Mutating a nanobody against a Moritella TetR-family regulator

The target was a TetR-family transcriptional regulator from Moritella, and the sequence used may represent a single domain of it. The site was a largely helical surface bearing both hydrophobic and charged side chains.

Target sequence: MPRPKQNEHTREALIEVGIKHISQHGYHGTGIKQILDELKVPKGSFYNYFNSKEAFVAELIEADMHAQAKQMQPLLDNANLNPIEKLRALFEKQRQKYSEQQGKQGCLVASVANDIGNSSELCQQAMQRSVKALNTLLSGLISDAQAQQLIRTDLPAKQLATLMWTAWEGSLIEMKIAGNTDNLTQITDFIFDDILKAS

Starting nanobody (VHH) sequence: QVQLQESGGGLVQPGGSLRLSCAASGGTFVLASLSWVRQAPGEGREWVSSISDLYDRIFYADSVKGRFTIARDNVKNTLYLLMDSLKSDDTAVYYCAKGVEVKKIEEYDHWGQGTQVTVSS

This is the structural model for those sequences.
């Protein structure tokens, strides 16, 4: 009989390897068998941890956002950074992550969305919650920056946040096509130095 | 830096109610969990309830389910705990805490000073 600690370790390992595989190969390009083989977990045991591939992937989406949230908190709570400096640091941290992965792993949410879109209500709801959380964060920082007159104030913070997020996600697609991360700096420089610039 | 300040504690009879407040300043609560944790005299800290902004989900310890309600006012940046049907076992110092984790109190980043709740006849 496995100990409770061992079951939790195995479950977490399945989640970590699942995020890697789906971020690199997509939902359809990732089989449960591949993940189990990498971890040397018995093939019949997957359904002891997860009810389905869809439930597994929905949980991957939530776990990935949770991990990103933990890494963002020190930057968000840094009293020495103004809101635009926080935004720049957040995007730079993301760029470093993708650069360390050599541009081979994309955004998990985008990979799932492209493959199964609205075909799975469970995954769709997980993706919607993650995107809402990121947009709320970006909108809040932009609104704070506008209140401090650090950036343009003639467009709503929500519109600018949506632009930033969609442009960033588009740059991740271009990254995977190009096989390198060079364009990530280009898009963030354009956003921060031109699009957000106060008139 | 993040600052958390609890209020609303006091003495109440069994069966009574209290509303605790936690005012938060100096940071953002987006992508974070806000939690209530209590510590009875001579006991370790016990997780009570969390609200996770990340997934818009609410969690309660089994010992308080159905009696306590956690809520958040984003305009006032304030966390609340409405405690109904109070029992003597609910006597404790109640702390407000911030972190990304829900139940792992050892990983919470910021803590308030606490407010005393005493349930006694």

All structures and effects on binding were computed, and none was tested by experiment. Residues are numbered sequentially along each chain, not by an antibody scheme. Each variant was made by mutating the incumbent, the best nanobody up to that point.

1. L54V, K98S and H110K were made together. In CDR2, L54 had rested on target M65 and H66. In CDR3, K98 had formed a hydrogen bond to target Q73 and a salt bridge with target D77, to which H110 was also hydrogen-bonded. Where these mutations were made, predicted affinity fell steeply, and the starting design stayed. The variant could not be placed reliably on the target, so its contacts were unknown. Losing the lysine's two polar links was a plausible cause, though the three effects could not be separated.

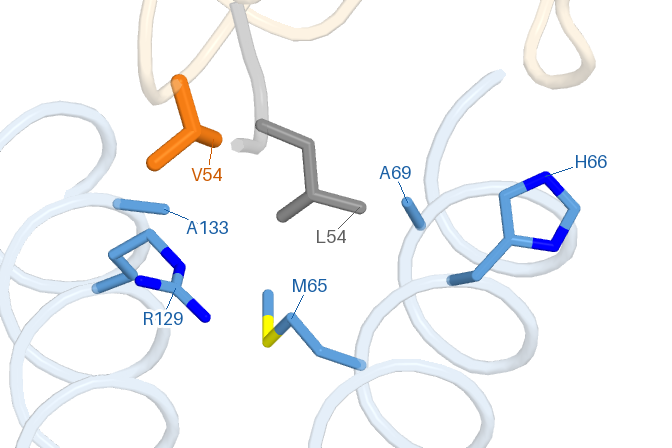
L54V is overlaid on the earlier pose near target M65, H66 and A69, with the old side chain gray, the new one orange and target residues blue. Here and below, any dashes link polar atoms that lie close in one sampled model; the discussion ignores those that don't recur across predictions.

2. T28N changed a CDR1 threonine that lay against target L76, and E101W replaced a CDR3 glutamate that touched target H66 and paired with target K70. With both, the nanobody was expected to bind less avidly, and neither was kept. N28 retained the L76 contact and added a backbone hydrogen bond to target D77. W101 still touched H66, now joined by binder Y55, but tryptophan cannot form a salt bridge, and that loss may have contributed.

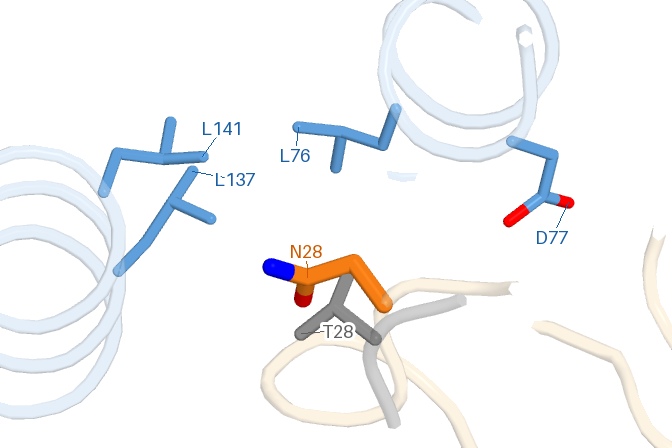
T28N is shown with target L76, D77, L137 and L141.

3. V30E put a charge in CDR1, where valine had leaned on target T136 and L137. If this mutation went ahead, the prediction ran, the incumbent would be roughly matched as a binder, so valine stayed. E30 touched the same two residues. Its methylene groups probably supplied similar packing while the carboxylate remained in water.

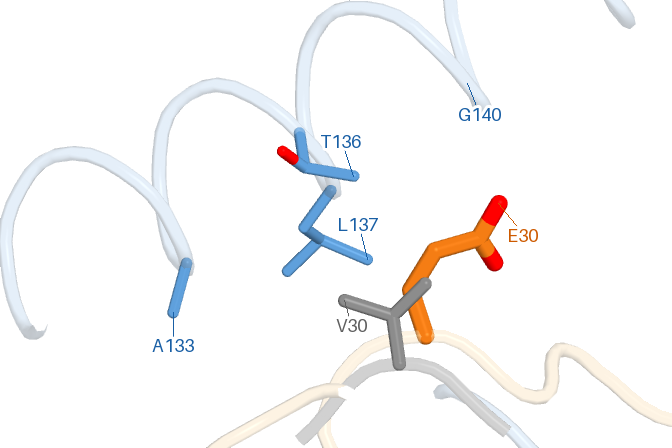
V30E is shown beside target A133, T136 and L137.

4. Y55N shortened a CDR2 residue whose ring had lain against target E62. When it was introduced, the modeled complex was weaker, and the variant was dropped. N55 made no lasting contact, and the salt bridge between binder E101 and target K70 also disappeared. Asparagine was probably too short to span the gap that tyrosine had filled.

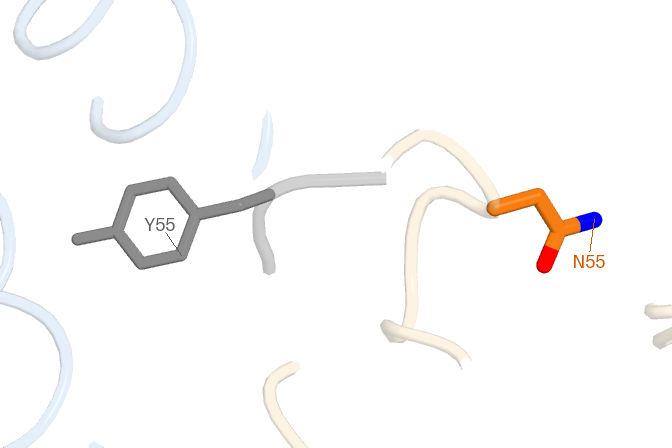
Y55N is shown with the old binder overlaid on the new pose and no target residue near enough to draw.

5. G27A, K98A and D109R all lay near target D77. G27 in CDR1 had grazed it, K98 had paired with it while bonding to target Q73, and D109 in CDR3 had held a like charge nearby. Where these mutations were made, computed affinity slipped, and the incumbent remained. No dependable binding geometry emerged. Arginine at 109 might seem a natural partner for D77, but any benefit apparently failed to offset the other changes, of which losing K98 was the likelier liability.

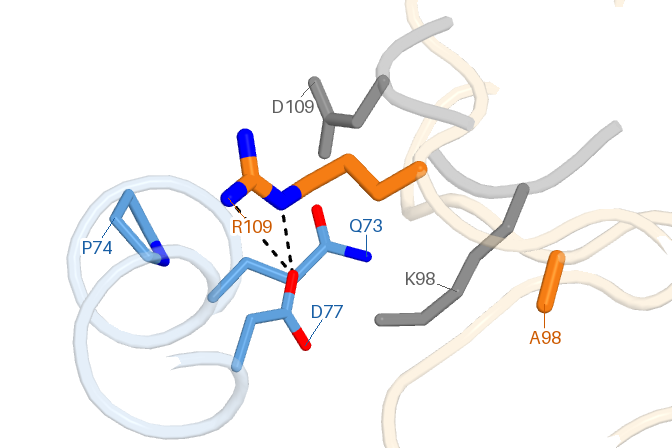
D109R and K98A are shown with target Q73, P74 and D77.

6. K98S removed the lysine that engaged target Q73 and D77, while E107D shortened a CDR3 glutamate that paired with target K70. With this pair, the nanobody was predicted to bind far less avidly, and it was discarded. Its position on the target was uncertain. Salt bridges depend on reach as well as charge, so removing one partner and shortening another may have undone both links.

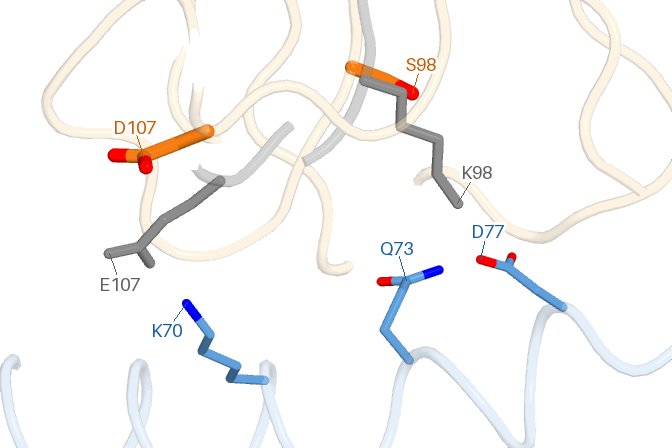
K98S and E107D are shown with target K70, Q73 and D77.

7. T28N, L54M and E101A altered all three CDRs. T28 had touched target L76, L54 had covered target M65 and H66, and E101 had met target H66 and paired with K70. If these mutations went ahead, the incumbent would be outperformed in predicted binding, and so the variant took its place. N28 again added a backbone hydrogen bond to target D77, and flexible M54 settled against target M65 and A69. A101 only brushed H66, and binder H110 lost its bond to D77. Gains at 28 or 54 presumably outweighed these losses, but this variant alone could not apportion the credit.

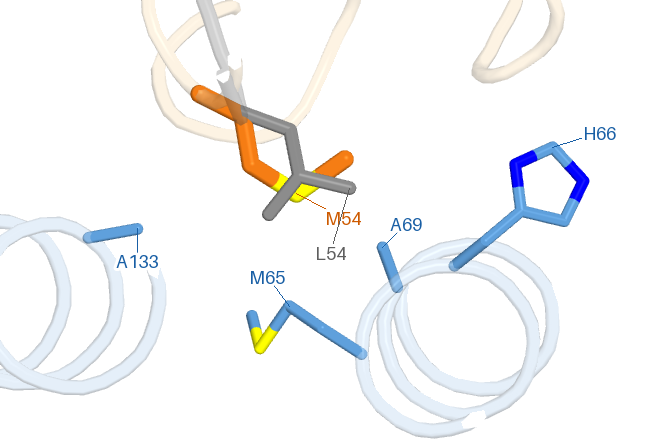
L54M is shown among target M65, H66, A69 and A133.

8. N28T restored threonine where asparagine had touched target L76 and made a backbone hydrogen bond to D77. When this reversion was introduced, the computed complex was weaker, so N28 was retained. T28 merely skimmed both residues. Binder V30 and L31 lost contact with target T136 and L137, respectively, and binder R57 lost a salt bridge with target E62. Undoing one mutation isolated its value: asparagine helped here, perhaps by steadying CDR1 against the target.

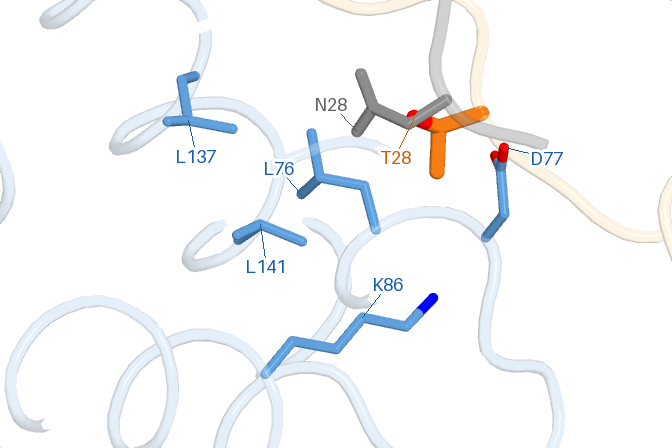
N28T is shown near target L76, D77 and L137.

9. L31W, R57Y and V100D came together. L31 in CDR1 had nestled among target M65, A69, A133 and L137. R57 in CDR2 had paired with target E62 while lying near R129, and V100 in CDR3 had sat against target H66, A69, K70 and Q73. Where these mutations were made, predicted affinity dropped sharply, and none was kept. No trustworthy placement was found. Tryptophan may have crowded a hydrophobic patch, aspartate may have been costly to bury, and tyrosine could not preserve the salt bridge.

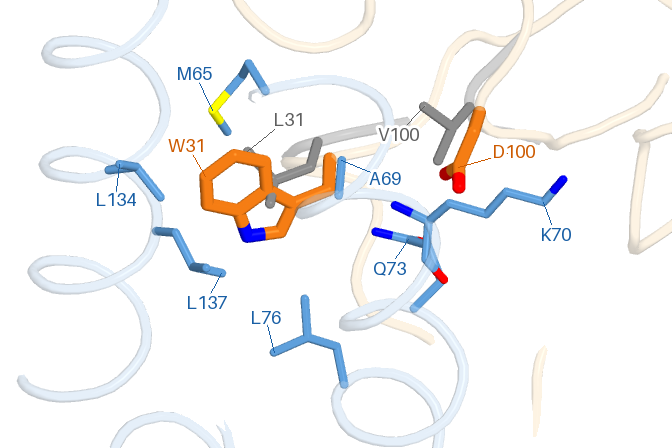
L31W and V100D are overlaid on the earlier pose near target M65, A69, K70, Q73 and L137.

10. L31F, Y55N and K98R were combined. L31 had occupied its hydrophobic patch, Y55 had touched target E62 and hydrogen-bonded to H66, and K98 had engaged target Q73 and D77. With these mutations, the nanobody was expected to bind less avidly, and the incumbent stood. The binder shifted, with F31 leaving target M65 and reaching M72 and L76. R98 kept the salt bridge but touched Q73 without a hydrogen bond, and N55 had no stable partner. Since Y55N had been unfavorable alone, it probably explained part of the decline.

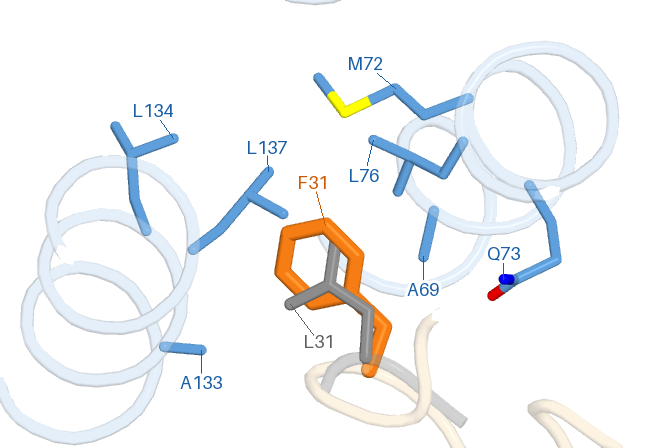
L31F is shown among target A69, M72, L76, A133 and L137.

11. V100Q replaced the valine seated against target H66, A69, K70 and Q73. If this mutation went ahead, the incumbent would remain the better predicted binder, so valine was kept. Q100 held on to K70 and Q73 but lost H66 and A69. A compact, branched hydrophobe seemed to fit this helix face better than a longer polar chain.

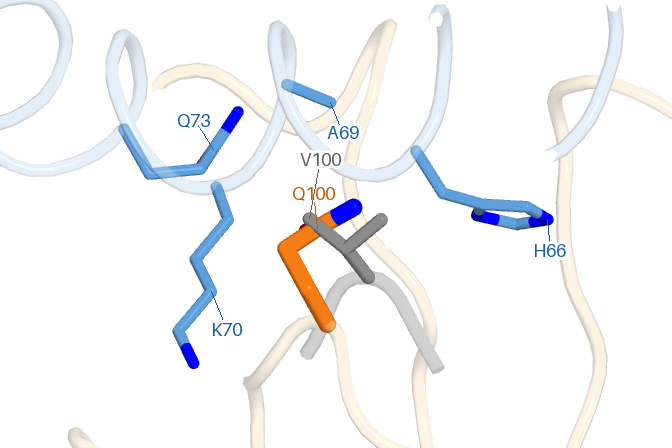
V100Q is shown against target H66, A69, K70 and Q73.

12. D53L exchanged a CDR2 aspartate, which had no persistent target contact, for leucine. When it was introduced, the modeled complex was tighter, and the variant became the incumbent. L53 had no persistent contact either, so the contacts did not explain the gain. An effect on loop shape or overall charge was possible.

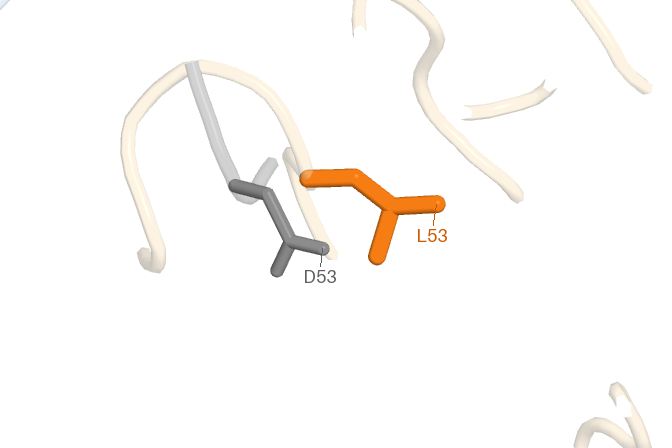
D53L is shown with no target residue close enough to draw.

13. S52D in CDR2 and A101E in CDR3 added acids where neither old residue had consistently touched the target. Where both were made, predicted affinity climbed, and the pair was carried forward. The restored E101 lay against target H66 and K70 and regained the K70 salt bridge. Binder Y55 gained contact with target E62 and a hydrogen bond to S130, while binder M54 left target A69. Like charges also drew close, binder D52 to target E62 and binder K104 to target K70. The salt bridge and the reseated tyrosine probably outweighed these repulsions, though neither mutation was tested alone.

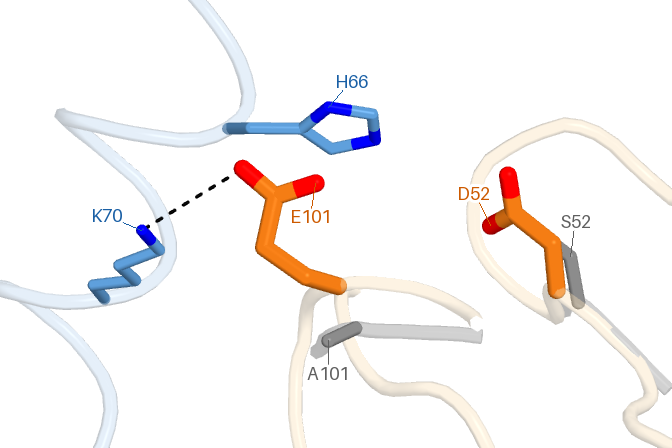
A101E and S52D are shown with target H66 and K70.

14. Y55R replaced a tyrosine that now lay against target E62, M65 and R129 and hydrogen-bonded to S130. With arginine, the nanobody was predicted to bind less avidly, and tyrosine stayed. R55 formed a salt bridge with E62 and a hydrogen bond to its backbone, but the ring's contacts vanished and binder R57 lost its own bridge to E62. The new arginine seemed to have taken over a neighbor's partner at the price of broad packing.

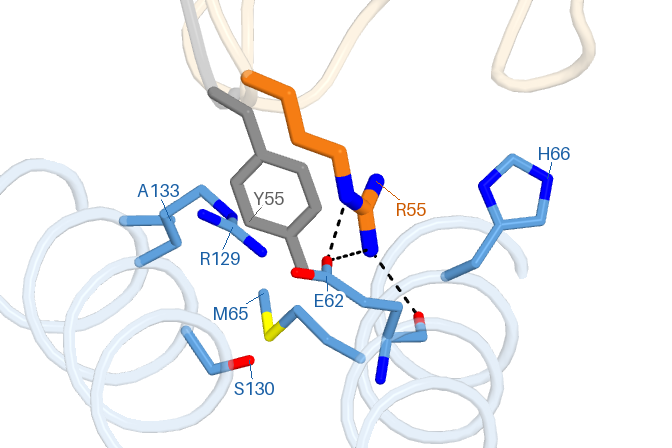
Y55R is shown with target E62, M65, R129 and S130.

15. L31S and E101T introduced small hydroxyl side chains. L31 had contacted target M65, A69, A133 and L137, and E101 had engaged target H66 and K70. If these mutations went ahead, the incumbent would be by far the better binder in the model, so both were rejected. S31 hydrogen-bonded to target Q73 but gave up the hydrophobic patch, and T101 found no regular partner. New contacts from binder D52 and Y55 to target H66 apparently could not repay the combined loss of nonpolar packing and a salt bridge.

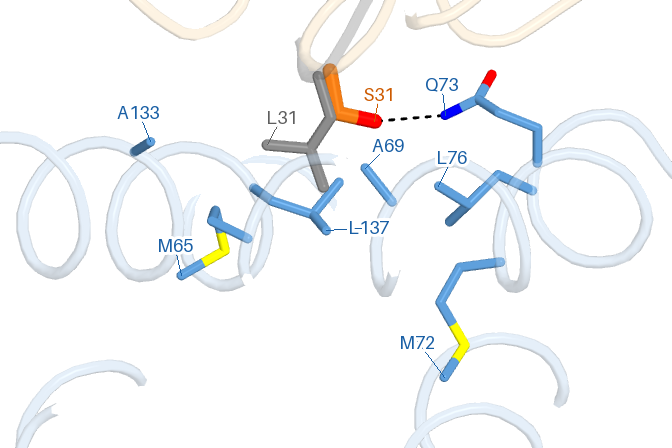
L31S is shown among target M65, A69, Q73, A133 and L137.

16. G27N and L31M both altered CDR1, where G27 had grazed target D77 and L31 had filled the hydrophobic patch. When they were introduced, the computed complex was about as tight as before, and the incumbent was retained. N27 only brushed target L76 and D77. M31 kept target A69, A133 and L137, traded M65 for M72 and L76, and made a backbone hydrogen bond to Q73. Binder N28, however, lost its links to L76 and D77, so gains and losses may have canceled.

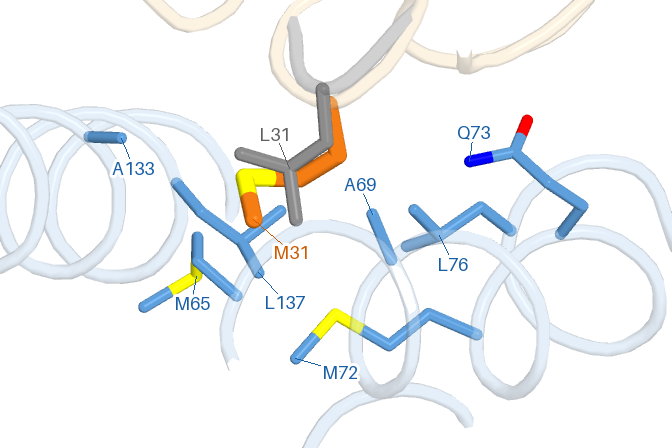
L31M is shown among target A69, M72, Q73, L76, A133 and L137.

The best design overall was variant 13, which was predicted to bind far better than the starting nanobody and had a confidently modeled interface. It carried T28N, S52D, D53L and L54M, with position 101 back at its original glutamate.

Final sequence: QVQLQESGGGLVQPGGSLRLSCAASGGNFVLASLSWVRQAPGEGREWVSSIDLMYDRIFYADSVKGRFTIARDNVKNTLYLLMDSLKSDDTAVYYCAKGVEVKKIEEYDHWGQGTQVTVSS

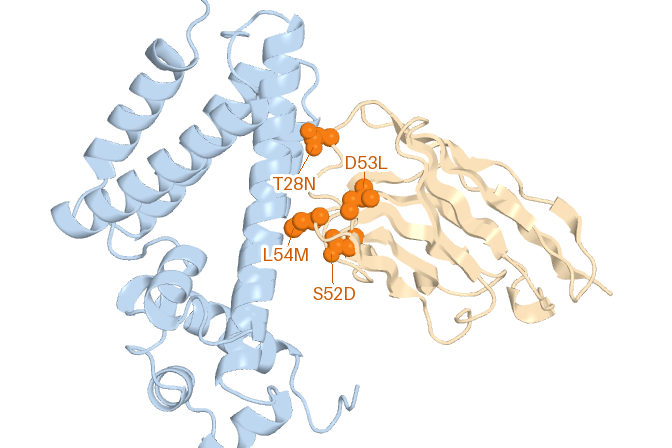
The whole final complex is shown with the target pale blue, the binder pale orange and the side chains that differ from the start as orange spheres.

Against this target, the predictions favored a binder with a hydrophobic center of moderately sized side chains. Leucine at 31 covered target M65, A69, A133 and L137, and methionine appeared tolerable there. Compact valine at 100 fitted the target helix from H66 to Q73, while methionine at 54, never tested alone, lay against target M65, H66 and A133. Beside this center, single mutations supported tyrosine at 55, asparagine at 28 and, for unexplained reasons, leucine at 53. Position 30 accepted either valine or glutamate.

Around the center, the favored design paired binder K98 with target D77, binder E101 and E107 with target K70, and binder R57 with target E62, although the evidence for these came from combined mutations. The predictions argued against asparagine or arginine at 55 and against polar residues at 100. They also disfavored every combination that replaced K98 or put serine or an aromatic ring at 31. A few nearby like charges were tolerated, whereas a new polar bond gained at the expense of existing packing was generally a poor trade.